User: The RNA-binding protein KhpA presents a mixed surface, with glutamate-rich strands beside an arginine-rich helix and loop, and a few hydrophobic side chains among them. How can an antibody Fv accommodate both charges at one site?

The target sequence is: MSDGKIVESVVTYITKQIVDDADTVEVEVASDGPDAVVAEVRTAKSDMGRVIGRRGRVARAIRSVARAAGDEEGLSVQVEFLD

The starting Fv is: VH: QVQLQESGPGLVAPSQSLSITCTVSGFRLSLYGVNWVRQPPGKGLEWLGMISSDGETNYNSALKSRLSISKDNSKSQVFLKMNSLHTDDTARYYCARISEKKLNYWGQGTTVTVSS VL: DIVLTQSPASLSASVGETVTITCRASGNIDDNLAWYQQKQGKSPQLLVYYAGNLEDGVPSRFSGSGSGTQYSLKINSLQPDDFGSYYCQHQSDLSTFGGGTKLEIK

This is the structural model for those sequences.
Amino acid sequence: MSDGKIVESVVTYITKQIVDDADTVEVEVASDGPDAVVAEVRTAKSDMGRVIGRRGRVARAIRSVARAAGDEEGLSVQVEFLD
Amino acid sequence: QVQLQESGPGLVAPSQSLSITCTVSGFRLSLYGVNWVRQPPGKGLEWLGMISSDGETNYNSALKSRLSISKDNSKSQVFLKMNSLHTDDTARYYCARISEKKLNYWGQGTTVTVSS
Amino acid sequence: DIVLTQSPASLSASVGETVTITCRASGNIDDNLAWYQQKQGKSPQLLVYYAGNLEDGVPSRFSGSGSGTQYSLKINSLQPDDFGSYYCQHQSDLSTFGGGTKLEIK
């Protein structure tokens, strides 16, 4: 059973490239059922707008990449950006 | 599996206090905030207040003097207390998880009737 | 405090029609607006967030648009399952809902 390390690494890397405060970025991958995970992403509050982007474009792109990384591990992936 | 469930008293007399418990599962209250919303019969949704993941609270300005929201992270419970009830407080009360400034998971709600 | 004015308050339409519901904010909310559907006797369900993003599992016949102070929810090709009430919502330190729109079968 995969533990989502690829998903965690990919989501962490991308999020750190987007935000101003990379050191505050935390990603935790939790089980969401068999072969399913949720990547829970925390950033500095001032970076939330950057991670979401206009019309949610950035968040949607992060989710697309996370799903692709999950495919490599046989996992379905949801991403949640914590307030 | 994210779930929220409200539990309340059903019937309460005017001038008394209302206490409702929201029990959550499938997520941690240390990471996600919870909002309280009510709906009087046949009317729209009214936001009551919220408690954030770090425990900060915000309240509807019109109701703030009568509301208190608290939580117990270890029990996965959020608490709503409303004092000095009026018959106008009769409503279905919901708790909902907030993420990305949206309420993506809701409880089924619990009906509270304020009547003599 | 932001006030959301929703219109119309009620609307009758037939299956297959396209309808639009509007939500006007008392000040600029920078696309921080969500839309919810509530069927009779059920909890609200999120449809759209950040003005234009569909929640996972929501049919593509729903779409949100707008910016600044004016926002819309459009429902193409109405299905029987789409009848119910619709609410817009803005979240900041405080939250507020629009007054709702009841969509009824003609």

Expert: Charged groups give up favorable contact with water when buried, so they generally need partners in the right place. All structures and binding effects discussed here are computed, and none is measured. HC and LC mark the antibody's heavy and light chains, numbered sequentially along each chain. Each variant is built on the running best and compared with it.

User: What does HC p.Arg97Tyr do in CDR-H3?

Expert: It is predicted to diminish binding, so the starting design stays. HC Arg97 forms a salt bridge with target Glu80, which a neutral tyrosine cannot reproduce. That loss is a plausible cause, but the variant cannot be placed reliably, leaving its contacts uncertain.

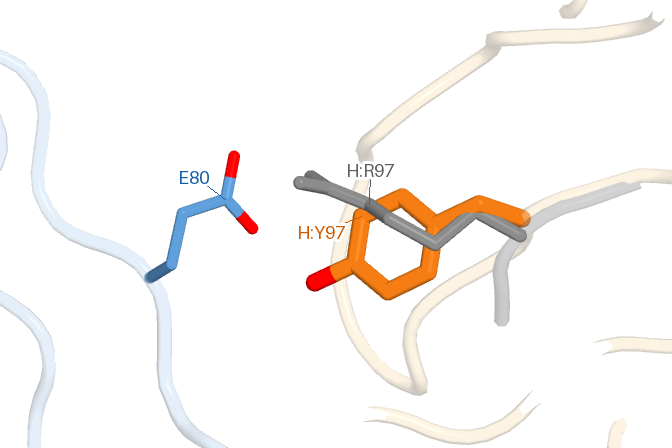
HC p.Arg97Tyr is laid onto the earlier pose near target Glu80, with the old side chain gray, the new one orange and the target blue. Throughout, dashed lines are the polar contacts of just the one model drawn; a bond that most other predictions lack is treated as absent in the text.

User: How about HC p.Ser99Thr in the same loop?

Expert: The modelled interface improves greatly, making this the running best. HC Ser99 hydrogen-bonds to target Glu80 and the backbone of target Phe81, whereas threonine keeps only the Glu80 bond. Those contacts do not explain the gain. Threonine's branched side chain may restrict the loop to a useful shape.

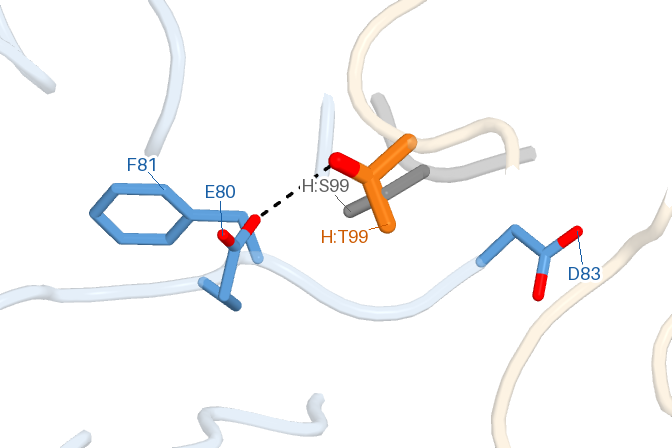
HC p.Ser99Thr is shown with target Glu80, Phe81 and Asp83.

User: Does HC p.Lys102Arg, also in CDR-H3, make a difference?

Expert: It ranks higher and is carried forward. Both side chains sit near the like charge of target Arg63, but arginine also forms a salt bridge with target Glu80. Meanwhile, HC Asn104 gains a hydrogen bond to that glutamate, and HC Glu100 stops packing against target Ile52 and Phe81. The broad guanidinium group probably reaches the carboxylate more readily than lysine's amine.

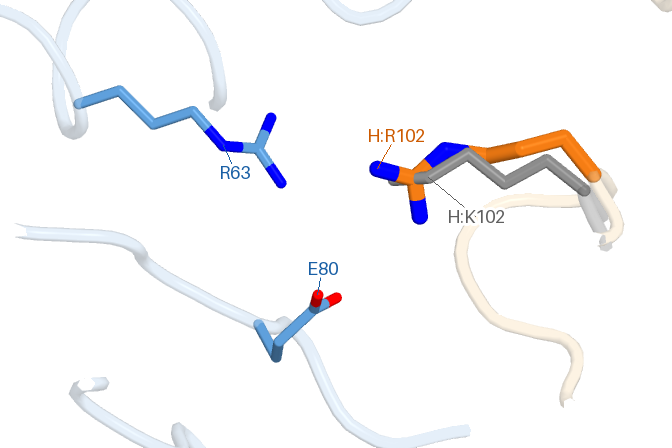
HC p.Lys102Arg appears with target Arg63 and Glu80.

User: What happens nearby with HC p.Glu100Tyr?

Expert: It is predicted to destabilize the complex severely and is not kept. HC Glu100 pairs with target Arg63, despite lying near the negative target Glu80. Tyrosine instead rests against target Met48 and Ile52. HC Thr99 gains a hydrogen bond to the target Phe81 backbone, while HC Arg28 loses a salt bridge to target Glu40. The new packing seems a poor exchange for charge pairing, perhaps especially with HC Arg102 also close to target Arg63.

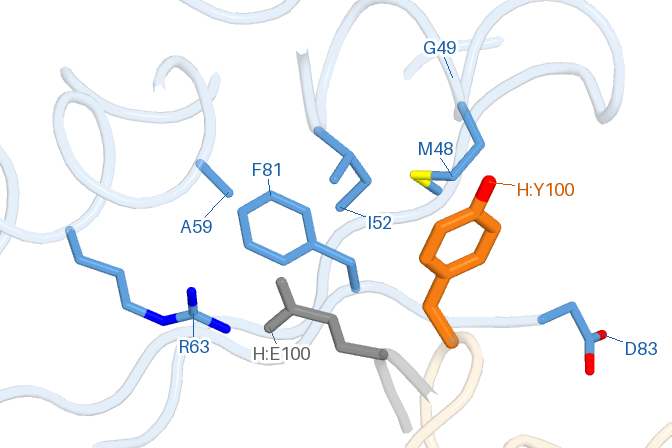
HC p.Glu100Tyr is drawn among target residues including Met48, Ile52, Arg63 and Phe81.

User: And HC p.Arg102Asn?

Expert: This variant ranks far lower, so arginine stays. Asparagine removes the like charge near target Arg63, but it is short and neutral and cannot form the salt bridge with target Glu80. Positive charge and reach may matter more than the repulsion, although the variant's pose is too uncertain to confirm that.

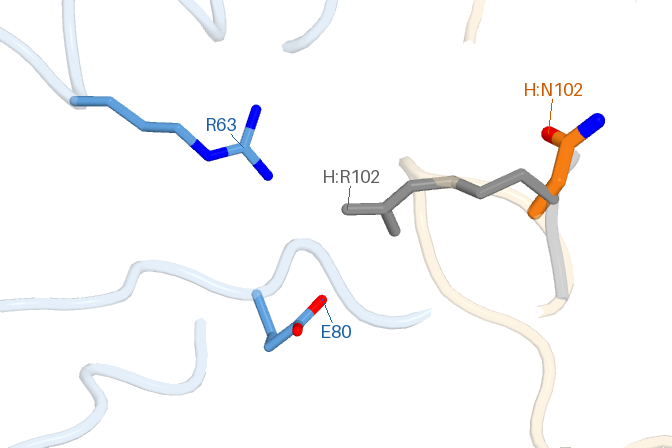
HC p.Arg102Asn is overlaid on the earlier pose beside target Arg63 and Glu80.

User: In CDR-L2, how does LC p.Tyr50Trp fare?

Expert: The modelled interface deteriorates sharply, and tyrosine is retained. LC Tyr50 lies against target Ile52, Arg55 and Gly56. Tryptophan keeps the Ile52 and Arg55 contacts but loses Gly56, while HC Glu100 regains contact with target Phe81. The larger ring may fit poorly against this target loop, though the contact changes look modest for so large a drop.

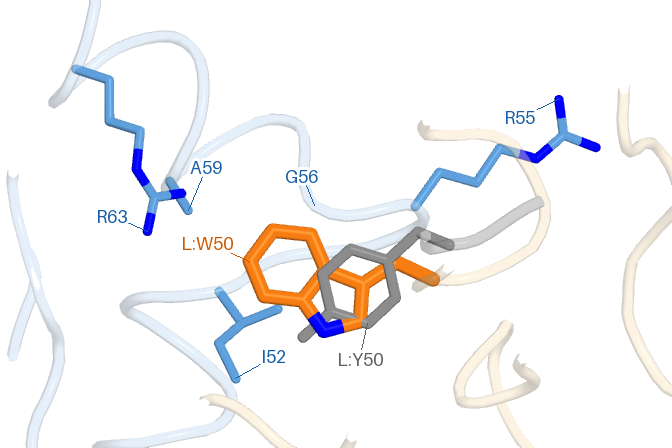
LC p.Tyr50Trp is shown with target Ile52, Arg55, Gly56, Ala59 and Arg63.

User: What follows from HC p.Leu31Arg in CDR-H1?

Expert: This replacement is predicted to boost binding and joins the running best. Leucine packs against target Arg42 and Leu82. Arginine preserves the Leu82 contact and adds salt bridges to target Glu28 and Glu40 on the strands. Those pairings apparently outweigh the cost of bringing a positive charge close to target Arg42.

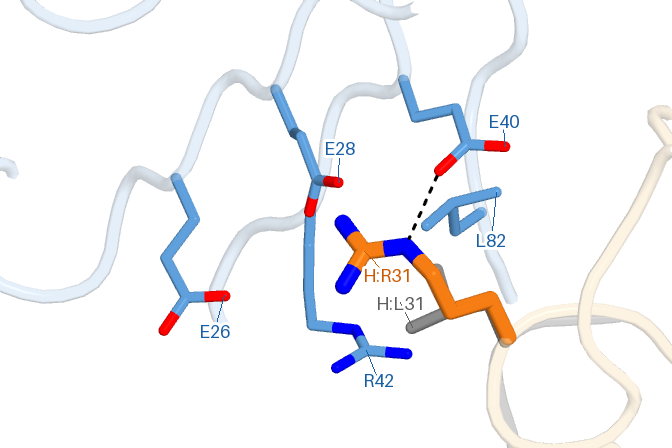
HC p.Leu31Arg appears with target Glu26, Glu28, Glu40, Arg42 and Leu82.

User: What about HC p.Tyr32Asn next door?

Expert: It ranks much lower and is set aside. HC Tyr32 hydrogen-bonds to target Glu40 and packs against target Glu40, Glu80 and Leu82. Asparagine can form hydrogen bonds too, but probably lacks the reach and surface to fill this role. No dependable pose emerges for the variant, so that remains an inference.

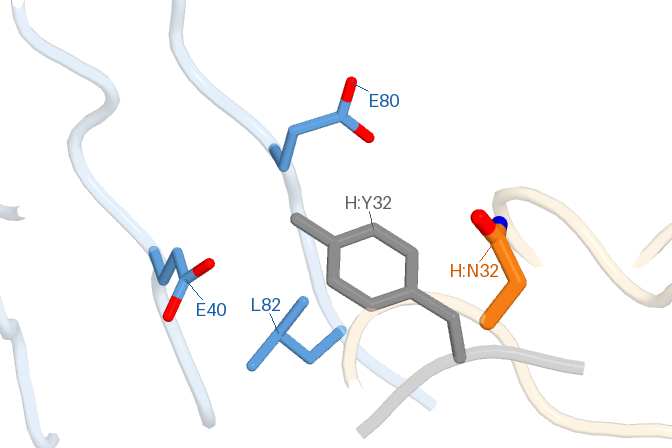
HC p.Tyr32Asn is drawn with target Glu40, Glu80 and Leu82.

User: Back in CDR-L2, what does LC p.Gly52Asp do?

Expert: It is predicted to stabilize the complex and becomes the running best. Glycine has no persistent target contact, whereas aspartate packs against target Arg55 and forms salt bridges with target Arg55 and Arg57. Elsewhere, HC Arg31 gains packing against target Glu40, and HC Asp54 loses a salt bridge to target Lys45. The likely benefit is a carboxylate facing the basic patch from a previously unused position.

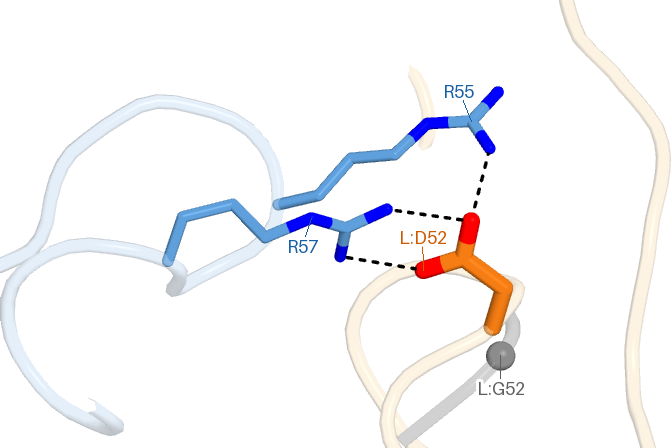
LC p.Gly52Asp is shown beside target Arg55 and Arg57.

User: How does the adjacent LC p.Asn53Trp compare?

Expert: Predicted binding diminishes greatly, so asparagine remains. LC Asn53 hydrogen-bonds to target Arg60 and the backbone of target Arg55. Tryptophan trades those bonds for packing against target Gly56, Ala59 and Arg60, and LC Asp52 switches a salt bridge from target Arg57 to Arg60. This suggests that well-placed polar groups matter more here than added surface.

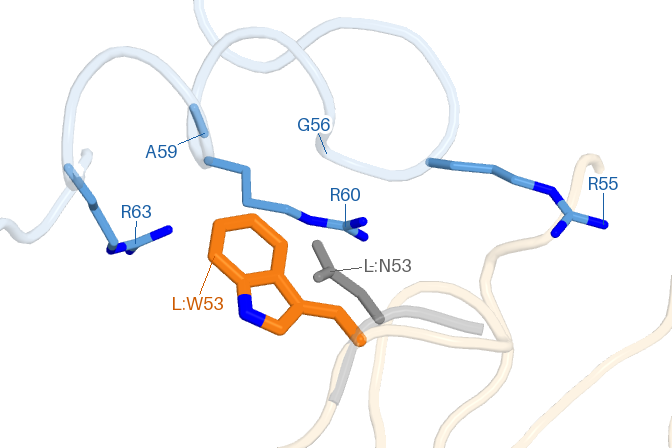
LC p.Asn53Trp appears with target Arg55, Gly56, Ala59, Arg60 and Arg63.

User: And LC p.Leu54Met, further along that loop?

Expert: The ranking is essentially unchanged, and the running best keeps leucine. Neither side chain makes lasting contact with the target, which is consistent with an exchange of similar hydrophobic residues having little effect.

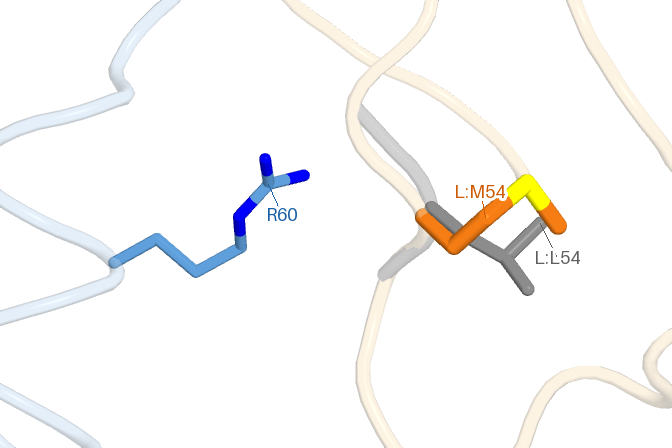
LC p.Leu54Met is drawn with target Arg60.

User: What is the result of HC p.Tyr32Ser?

Expert: The modelled interface deteriorates markedly, and tyrosine stays. Serine only grazes target Leu82, giving up tyrosine's packing and its hydrogen bond to target Glu40. That glutamate also loses its salt bridge with HC Arg28 and its packing with HC Arg31. Together with the asparagine variant, this suggests that small polar residues cannot replace the ring, which may also support neighboring contacts.

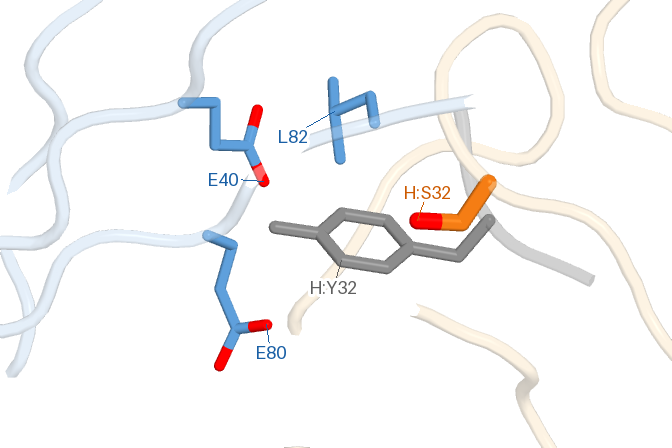
HC p.Tyr32Ser is shown with target Glu40, Glu80 and Leu82.

User: Where does HC p.Arg31Ala land?

Expert: It ranks lower, so arginine is retained. Alanine just brushes target Arg42 and Leu82, and the salt bridges to target Glu28 and Glu40 disappear. Relieving the like charge near target Arg42 does not appear to compensate. Arginine outranks both leucine and alanine here, pointing to charge pairing as its advantage.

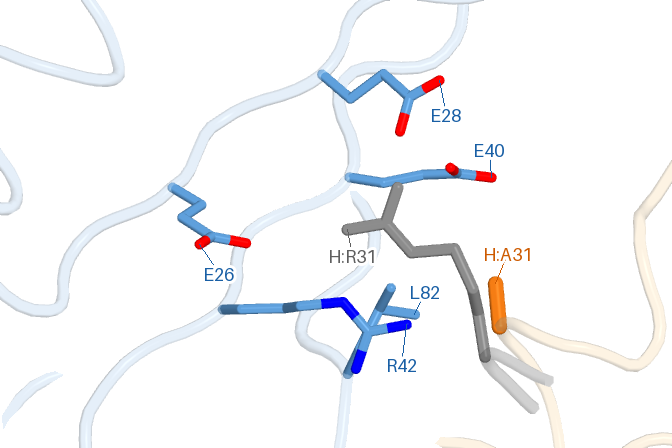
HC p.Arg31Ala appears with target Glu26, Glu28, Glu40, Arg42 and Leu82.

User: What does LC p.Tyr50Phe change?

Expert: Predicted binding holds about level, and the replacement is not adopted. Phenylalanine lies against target Ile52, Arg55 and Gly56 just as tyrosine does. The hydroxyl therefore seems dispensable, while the tryptophan result suggests that ring size or shape matters.

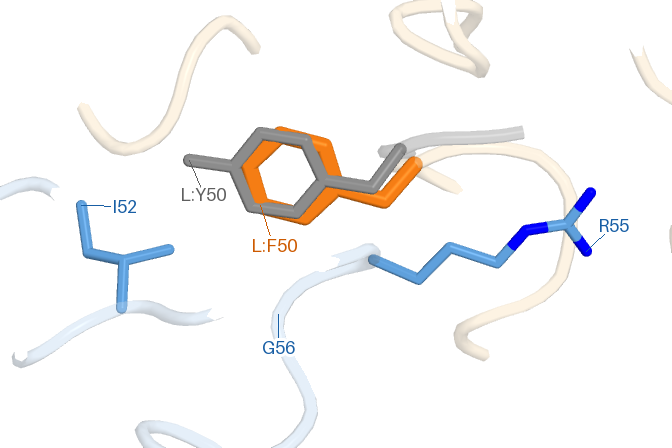
LC p.Tyr50Phe is drawn with target Ile52, Arg55 and Gly56.

User: How about LC p.Asp31Tyr in CDR-L1?

Expert: It ranks about the same, leaving aspartate in place. Tyrosine retains packing against target Arg55 but gives up the salt bridge. That arginine also loses packing with LC Asp52 and a hydrogen bond with the backbone of framework residue LC Gly66. The contacts do not explain why these losses cost so little.

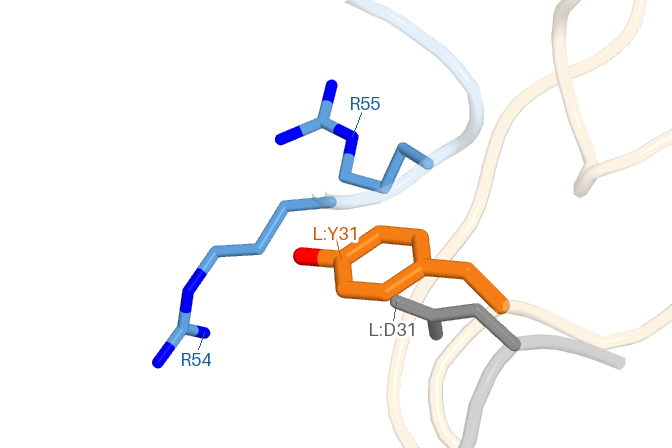
LC p.Asp31Tyr is shown beside target Arg54 and Arg55.

User: And LC p.Asp56His in CDR-L2?

Expert: The modelled interface neither improves nor deteriorates appreciably, so the running best stands. Aspartate's salt bridge with target Arg67 gives way to histidine packing against the same residue, and HC Arg31 loses its packing against target Glu40. The new contact may compensate, or the salt bridge may contribute little.

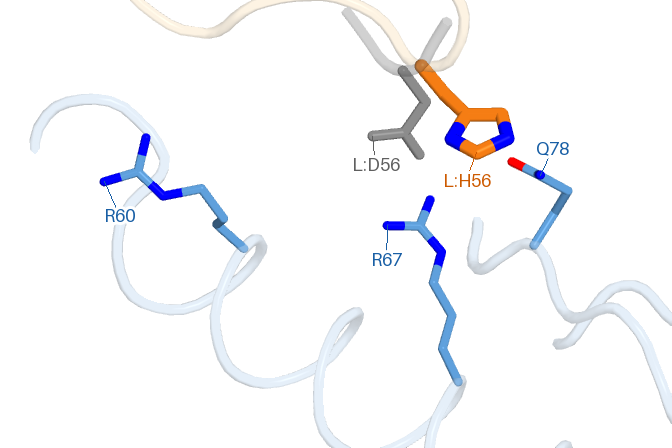
LC p.Asp56His appears with target Arg60, Arg67 and Gln78.

User: Which design ranks highest overall?

Expert: It combines HC p.Leu31Arg, HC p.Ser99Thr, HC p.Lys102Arg and LC p.Gly52Asp. It ranks far above the start, and its interface is predicted with confidence.

Its sequence is: VH: QVQLQESGPGLVAPSQSLSITCTVSGFRLSRYGVNWVRQPPGKGLEWLGMISSDGETNYNSALKSRLSISKDNSKSQVFLKMNSLHTDDTARYYCARITEKRLNYWGQGTTVTVSS VL: DIVLTQSPASLSASVGETVTITCRASGNIDDNLAWYQQKQGKSPQLLVYYADNLEDGVPSRFSGSGSGTQYSLKINSLQPDDFGSYYCQHQSDLSTFGGGTKLEIK

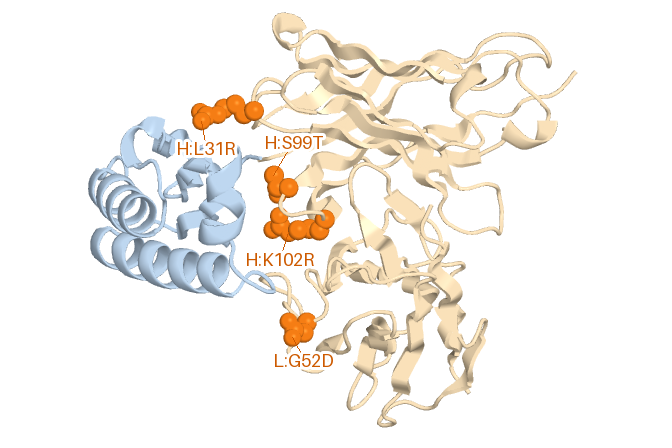
The whole complex shows the target in pale blue and the binder in pale orange, with side chains that differ from the start as orange spheres.

User: What does this target want from a binder?

Expert: The predictions favor a heavy chain that meets the acidic strands with arginines. HC Arg28 and Arg31 pair with target Glu28 and Glu40, while HC Arg97 and Arg102 converge on target Glu80, supported by hydrogen bonds from HC Thr99 and Asn104. Threonine is strongly preferred to serine at HC position 99, and tyrosine to small polar residues at HC position 32.

Against the basic helix and loop, they favor acidic and polar partners: HC Glu100 for target Arg63, LC Asp52 for target Arg55 and Arg57, and LC Asn53 for target Arg60 and the nearby backbone. LC position 50 suits tyrosine or phenylalanine, and LC positions 31, 54 and 56 tolerate the replacements examined.

The predictions argue against neutralizing the heavy chain's charge pairs, shrinking HC Tyr32, or placing tryptophan at LC position 50 or 53.